Engineer: How does a small helical binder hold on to a surface made largely of flexible methionines and other nonpolar side chains, with few charges to guide it? That is the problem at this site on a DUF4878 domain-containing protein from Rhodoferax.

The target sequence is: MHFTFKPLHILFATGTLLMLSACGGAPSEGDIKTAIEKQMTAEAKGMAQMGGKQASDMMKNLLPEIKSVKKIGCKEDGEKAYKCDVEMEVSQMGNTNKGIAPIRFVKGSDGWIASK

The 65-residue starting minibinder is: QVEAIIELFIYLLEYLRKRGSGDEETERELHDELARLARENGVDLSEDQIDQLVRLAMFIYMLAQ

Modelled complex:
Amino acid sequence: MHFTFKPLHILFATGTLLMLSACGGAPSEGDIKTAIEKQMTAEAKGMAQMGGKQASDMMKNLLPEIKSVKKIGCKEDGEKAYKCDVEMEVSQMGNTNKGIAPIRFVKGSDGWIASK
Amino acid sequence: QVEAIIELFIYLLEYLRKRGSGDEETERELHDELARLARENGVDLSEDQIDQLVRLAMFIYMLAQ
């Protein structure tokens, strides 16, 4: 009876996968949607500060609503950063469109940050 | 001044939709266009505010593609 195969299977399967999973990789579809919505809200809020609550209220009617998000794929683009192709269904001013956009995501202390 | 800023922003969004392009050259054109329209309509916008409006319009355009 040969024991050569037992140690190889156990060590190979256990150590590698856990470490890669713990490093966490690309943002999830939920992370992507949250980051995009947070960025858009932050950009719009910045604009509202130049025009007051009135501008903020009017801006809400102009902002797109993200109906759905699909992560097509992501690749690393620096430390804690990924460039992802994101398919989105977006509703804006009564019109709904679906398309794919490349968006960069950086993991900060408070979650993912969308950038261009 | 608030209503004027919003009207200019709506104009930028429609301009992008009609143009059908979201590249760097288009971004520069939007910057120049917004600066001109702001002056013509007596809207006081700084360079940073113009950049911010243009970036938001471009971001929205790309999401709505």

Analyst: The structures here are all models, so every effect on binding is predicted rather than measured. The starting design has no reliable placement on the target. We compare each variant with the template, the best design so far.

Engineer: What does L63W do, in the binder's third helix?

Analyst: Predicted affinity falls, so we keep the template. Tryptophan is much bulkier than leucine, but neither design docks convincingly, so no contact explains the drop.

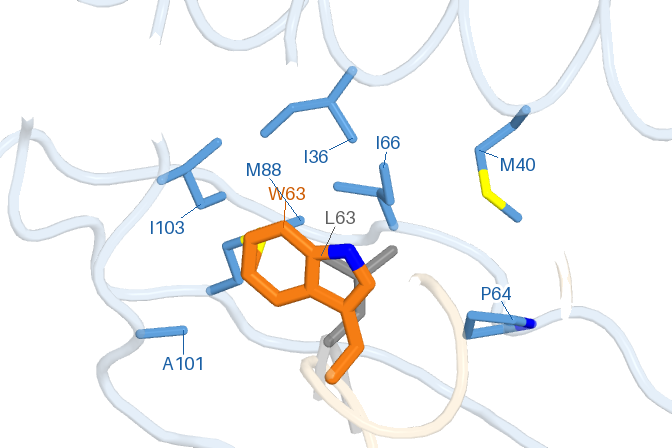
L63W is shown near target I36, M40 and M88, with the old side chain gray, the new one orange and target residues blue. The close-ups each come from a single predicted structure, whose polar contacts are dashed; only those that persist from model to model count as bonds in the text.

Engineer: And M62E with L63F, in that same helix?

Analyst: That variant is a poorer predicted binder and is set aside. It introduces a negative charge beside an aromatic ring. With the pose still uncertain, either could be responsible.

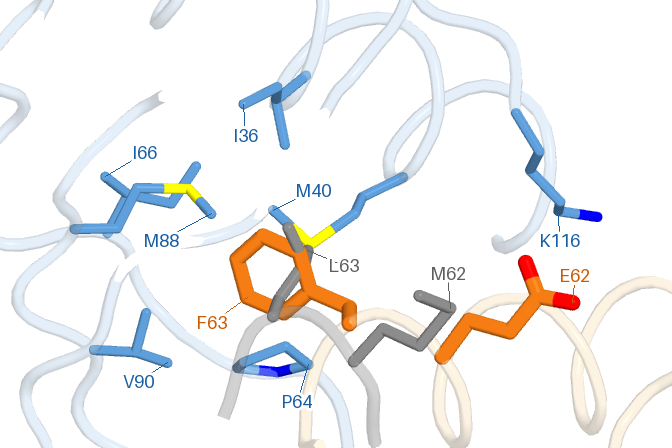
M62E and L63F appear with target I36, M40, M88 and K116.

Engineer: What about L45P in a binder loop, with M58A in the third helix?

Analyst: Computed binding stays about level, and the template stands. Proline stiffens the backbone and alanine removes bulk, but no dependable binding mode emerges.

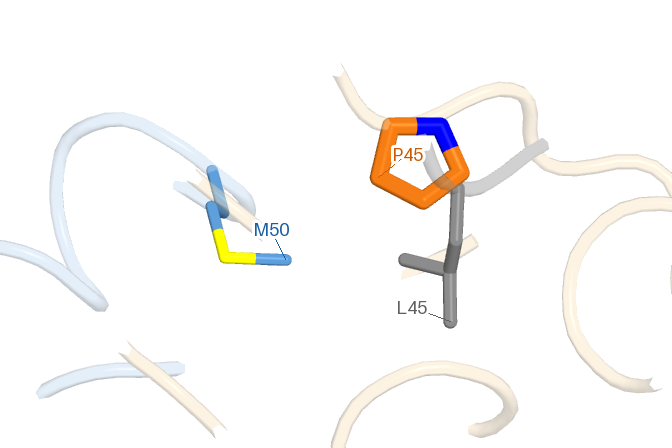
L45P is drawn with target M50.

Engineer: Suppose we combine E14H, in the first helix, with Q65N at the tail.

Analyst: Predicted affinity hardly moves, so neither is kept. Removing an acid and shortening an amide leaves the placement unresolved.

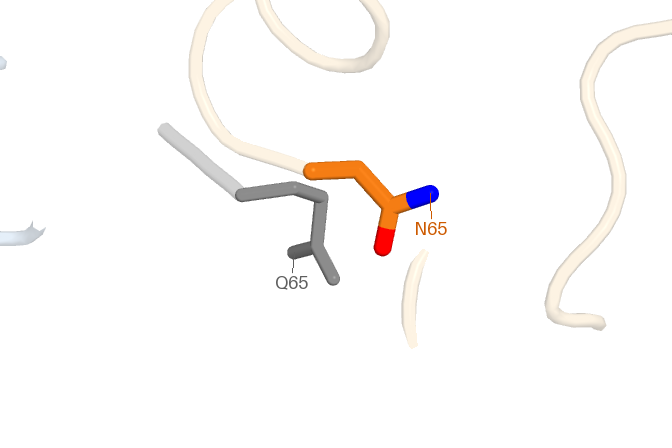
Q65N is shown with no target residue close enough to draw.

Engineer: Does Q65Y alone make a difference?

Analyst: By the model, it is about as likely to bind as the template, which stays. An aromatic tail does not settle the docking either.

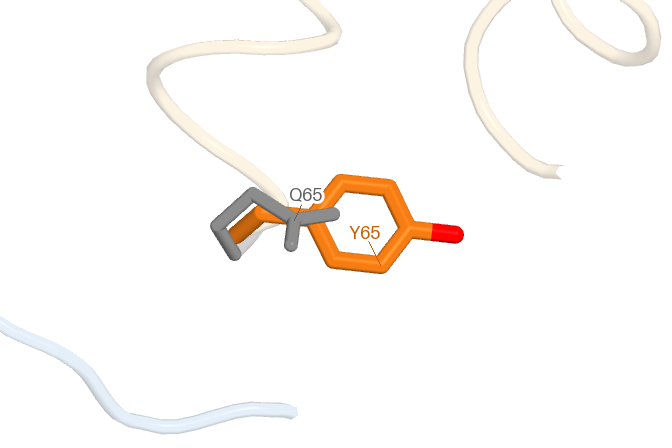
Q65Y appears without any target residue in drawing range.

Engineer: How do Q49D and A64T fare, at opposite ends of the third helix?

Analyst: Predicted affinity rises, and this becomes the template. There is now a credible pose, with binder D49 against target M50 and binder T64 against target Q92. Aspartate often stabilizes the start of a helix, and threonine offers more surface than alanine. Either might help, but their effects cannot be separated.

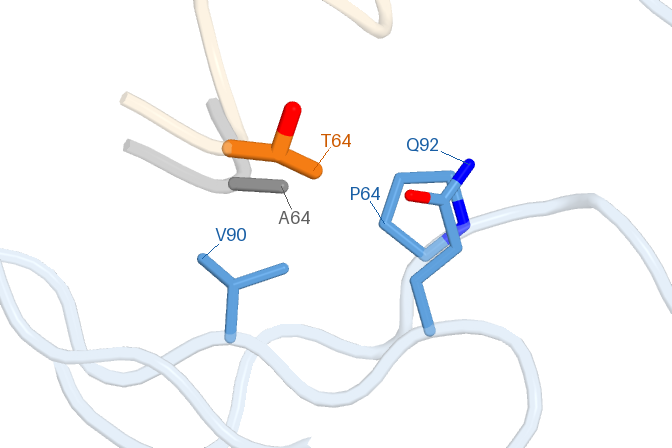
A64T is shown beside target P64, V90 and Q92.

Engineer: Next is I60L in the third helix, with Q65N at the tail.

Analyst: Computed binding goes down, and both are dropped. In the template, binder I60 rests on target P64, while binder Q65 only grazes target G99. The variant loses its defined pose. Leucine branches farther from the backbone than isoleucine, which may spoil the fit. Q65N looked neutral earlier, but that was in an undocked design.

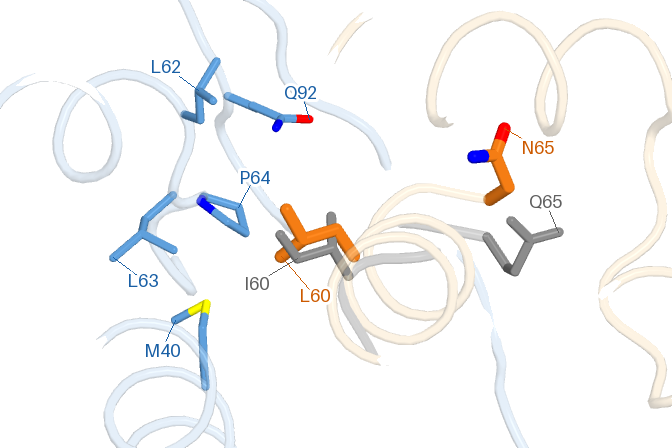
I60L and Q65N are drawn with target L62, L63, P64 and Q92.

Engineer: What happens with F59L and L63R, a helical turn apart?

Analyst: Predicted affinity falls sharply, so the template stays. Binder F59 lies against target I36, Q39 and M40, and binder L63 against target I36, M40 and M88. After the replacements, the model cannot place the binder reliably. A smaller side chain and a new charge plausibly both harm this mostly nonpolar patch, though neither is tested alone.

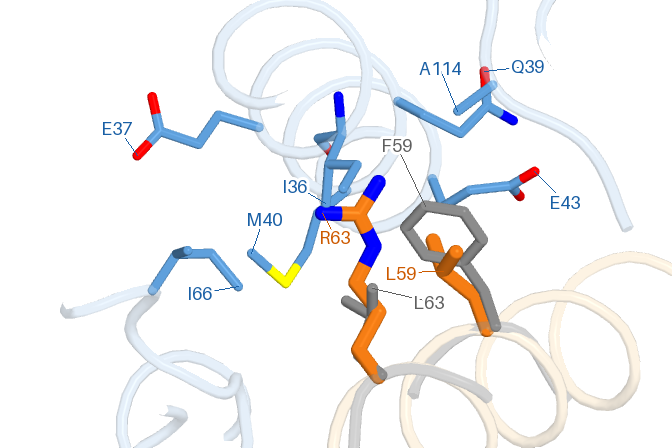
F59L and L63R, laid onto the earlier design's pose, are shown with target I36, Q39 and M40.

Engineer: And R55N with I60R, also in the third helix?

Analyst: The variant is less likely to bind, by the model, and is not kept. Binder R55 has a salt bridge to target E43, which neutral asparagine cannot make. At binder position 60, a long, charged side chain replaces the compact one touching target P64. Either could explain why the pose becomes uncertain.

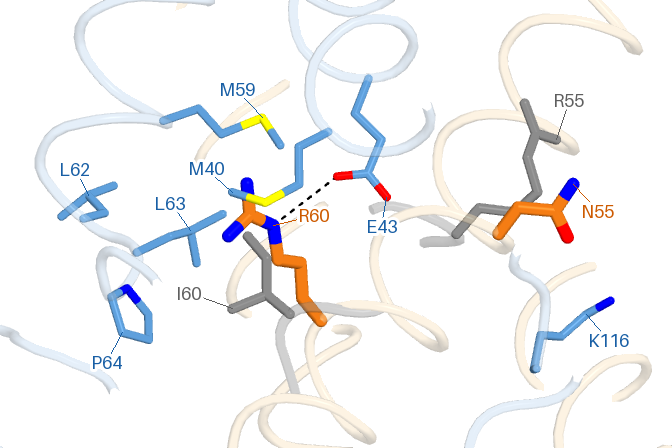
R55N and I60R appear with target E43, L63 and P64.

Engineer: What does L56A do, midway along that helix?

Analyst: It gives a better predicted binder and becomes the template. Binder L56 touches target E43, M47 and M59, whereas alanine touches only E43. Binder I60 gains contact with target L63, while binder L45 leaves target M50 and the salt bridge from binder R55 disappears. Since the design improves despite these losses, I infer that leucine crowds the interface and alanine lets the helix seat better.

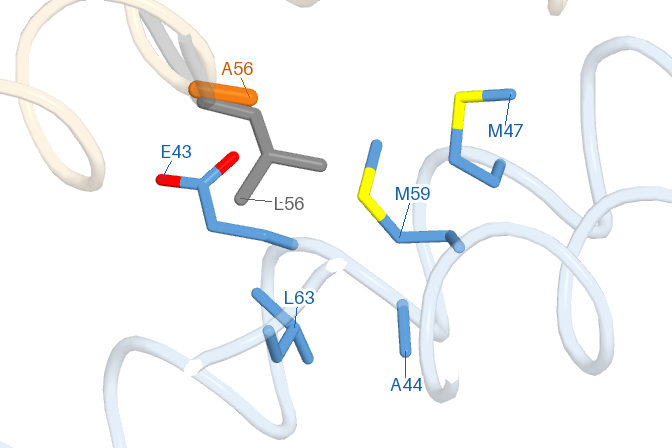
L56A is shown among target E43, M47, M59 and L63.

Engineer: How about V2A in the first helix and I60V in the third?

Analyst: Computed binding goes up, and both carry forward. Binder position 2 keeps target Q54 and A55 but gives up G51. Binder position 60 keeps target P64 but gives up target L63. Meanwhile binder I6 reaches target M59. Smaller side chains may allow a closer approach, and valine retains isoleucine's branching near the backbone, but the gain belongs to the pair.

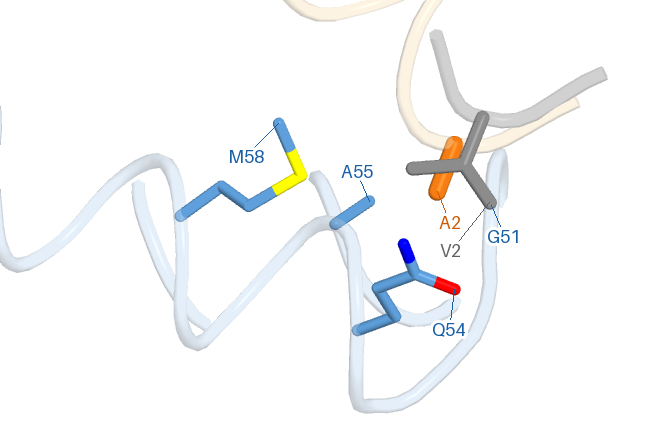
V2A is drawn with target G51, Q54, A55 and M58.

Engineer: What comes of I6L in the first helix with D49Y in the third?

Analyst: This is a much poorer predicted binder, so both are discarded. Binder I6 meets target A55, M58 and M59; leucine holds M58, loses the others and picks up target L62. Tyrosine at binder position 49 adds target M47 to the existing M50 contact. The shifted first-helix packing or the loss of aspartate could be the cost.

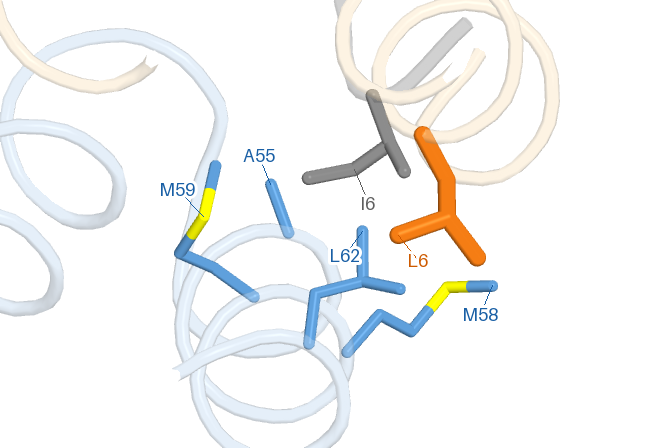
I6L appears with target A55, M58, M59 and L62.

Engineer: And L53M, in the third helix?

Analyst: Predicted affinity is essentially unchanged, and we keep leucine. Binder L53 contacts target M47 and M50, while methionine contacts only M50, and binder F59 gains target S115. A similarly sized nonpolar side chain seems acceptable here.

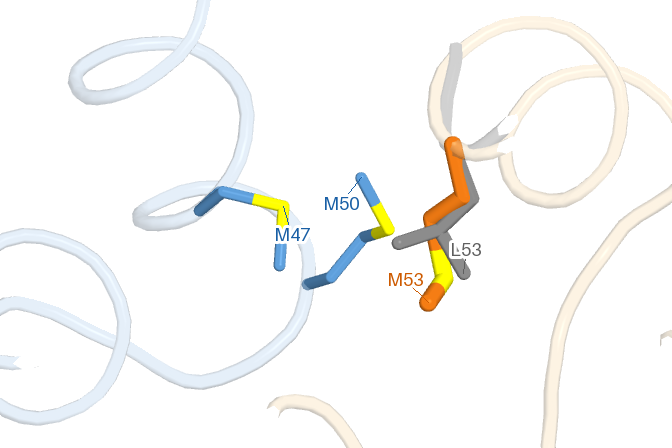
L53M is shown next to target M47 and M50.

Engineer: What about F9Y in the first helix with M62L in the third?

Analyst: By the model, that variant is more likely to bind, making it the template. Binder Y9 keeps phenylalanine's contacts with target M59 and L62. Binder L62 retains methionine's contacts with target I103 and K116 and adds target A101. Elsewhere, binder F59 gains target S115 and binder L63 loses target P64. Branched leucine may fit the target's strand surface better, although tyrosine could also contribute.

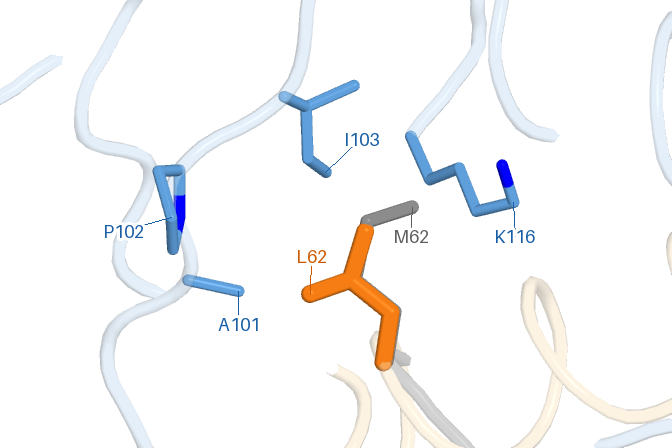
M62L is drawn with target A101, P102, I103 and K116.

Engineer: Take D44E in a binder loop, with M58L in the third helix.

Analyst: Computed binding holds roughly steady, so the template remains. Neither acid at binder position 44 has a lasting target contact. At binder position 58, leucine lies against target K116 as methionine does, presumably along the lysine's hydrocarbon stem.

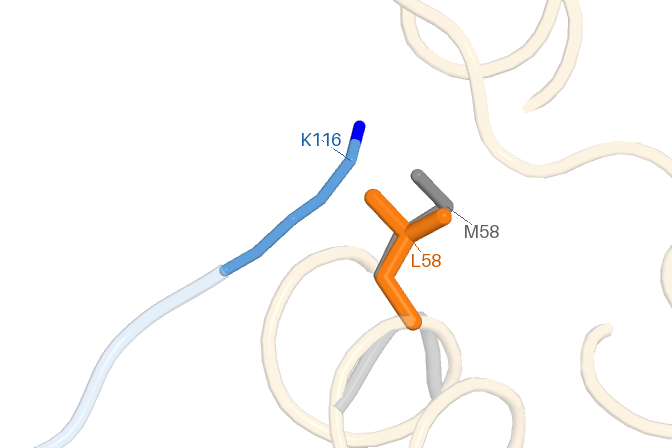
M58L is shown beside target K116.

Engineer: What if L53M comes with the loop replacement S21T?

Analyst: It is a comparable predicted binder, and neither is adopted. Binder position 21 has no persistent target contact either way. This time binder M53 keeps both target M47 and M50. Binder Y9 gains target M47 and binder L45 regains target M50, without evident benefit.

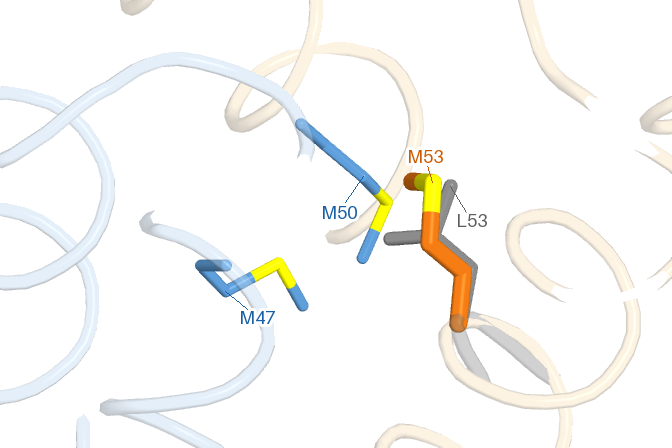
L53M appears with target M47 and M50.

Engineer: What does Q1N do, at the binder's amino terminus?

Analyst: Predicted affinity rises, and it enters the template. Binder Q1 only brushes target M50, and the shorter asparagine makes no consistent target contact. The contacts do not explain this gain.

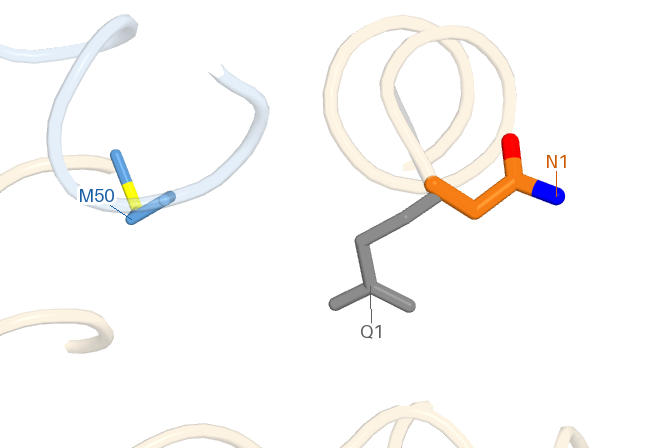
Q1N is drawn with target M50.

Engineer: And I10W in the first helix, with L53A in the third?

Analyst: Computed binding goes down steeply, and the template stays. Binder W10 keeps isoleucine's contact with target L62 and adds target M93, but binder Y9 loses target L62. Binder A53 keeps target M50 but loses M47, and binder Q52 loses target M50. Tryptophan may displace its neighbor while alanine leaves a gap; the pair does not reveal which matters more.

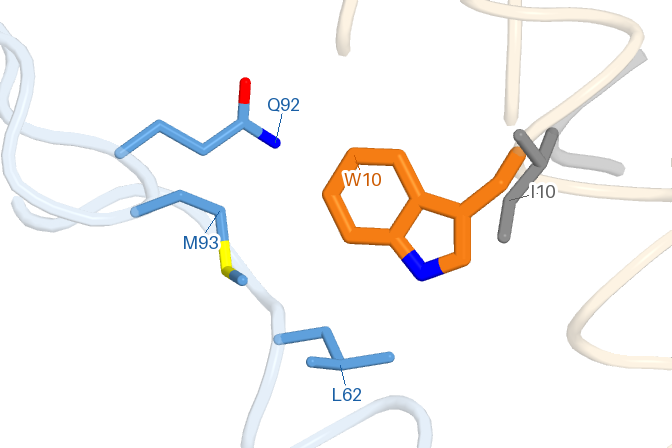
I10W is shown with target L62, Q92 and M93.

Engineer: Which design is best overall?

Analyst: The one carrying Q1N, V2A, F9Y, Q49D, L56A, I60V, M62L and A64T. It is a far better predicted binder than the start, with a confidently modeled interface.

Its sequence is: NAEAIIELYIYLLEYLRKRGSGDEETERELHDELARLARENGVDLSEDDIDQLVRAAMFVYLLTQ

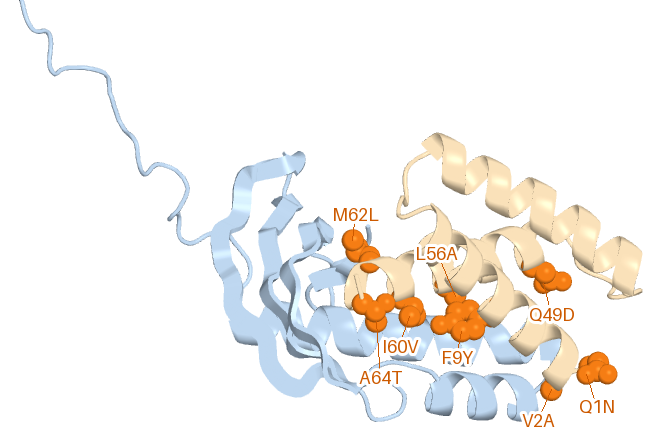
The final complex shows the target in pale blue, the binder in pale orange and the side chains that differ from the start as orange spheres.

Engineer: So what does this target want from a binder?

Analyst: The predictions favor closely fitted nonpolar side chains on the first and third helices. On the third, binder F59 and L63 cover target I36 and M40, suggesting an aromatic ring at 59 and leucine at 63. Binder L62 meets target A101 and I103, and leucine or methionine at binder position 53 suits target M47 and M50. On the first, binder I6, Y9 and I10 supply branched and aromatic surface across target A55, M58, M59 and L62.

Small side chains are favored at binder position 56 and, on paired evidence, at 2 and 60. Short polar ones accompany gains at binder positions 1, 49 and 64. The final model also has salt bridges from binder R55 to target E43, now restored, and from binder E27 to target K116, plus a hydrogen bond from binder R17 to target Q92. None of these is tested alone.

The predictions argue against bulk at binder positions 56 and 63. More tentatively, because the replacements come in pairs, they disfavor charge at binder positions 60, 62 and 63, large rings at 10 and 49, leucine at 6 and 60, and trimming 53 or 59. In these models, fit appears to matter more than added contact.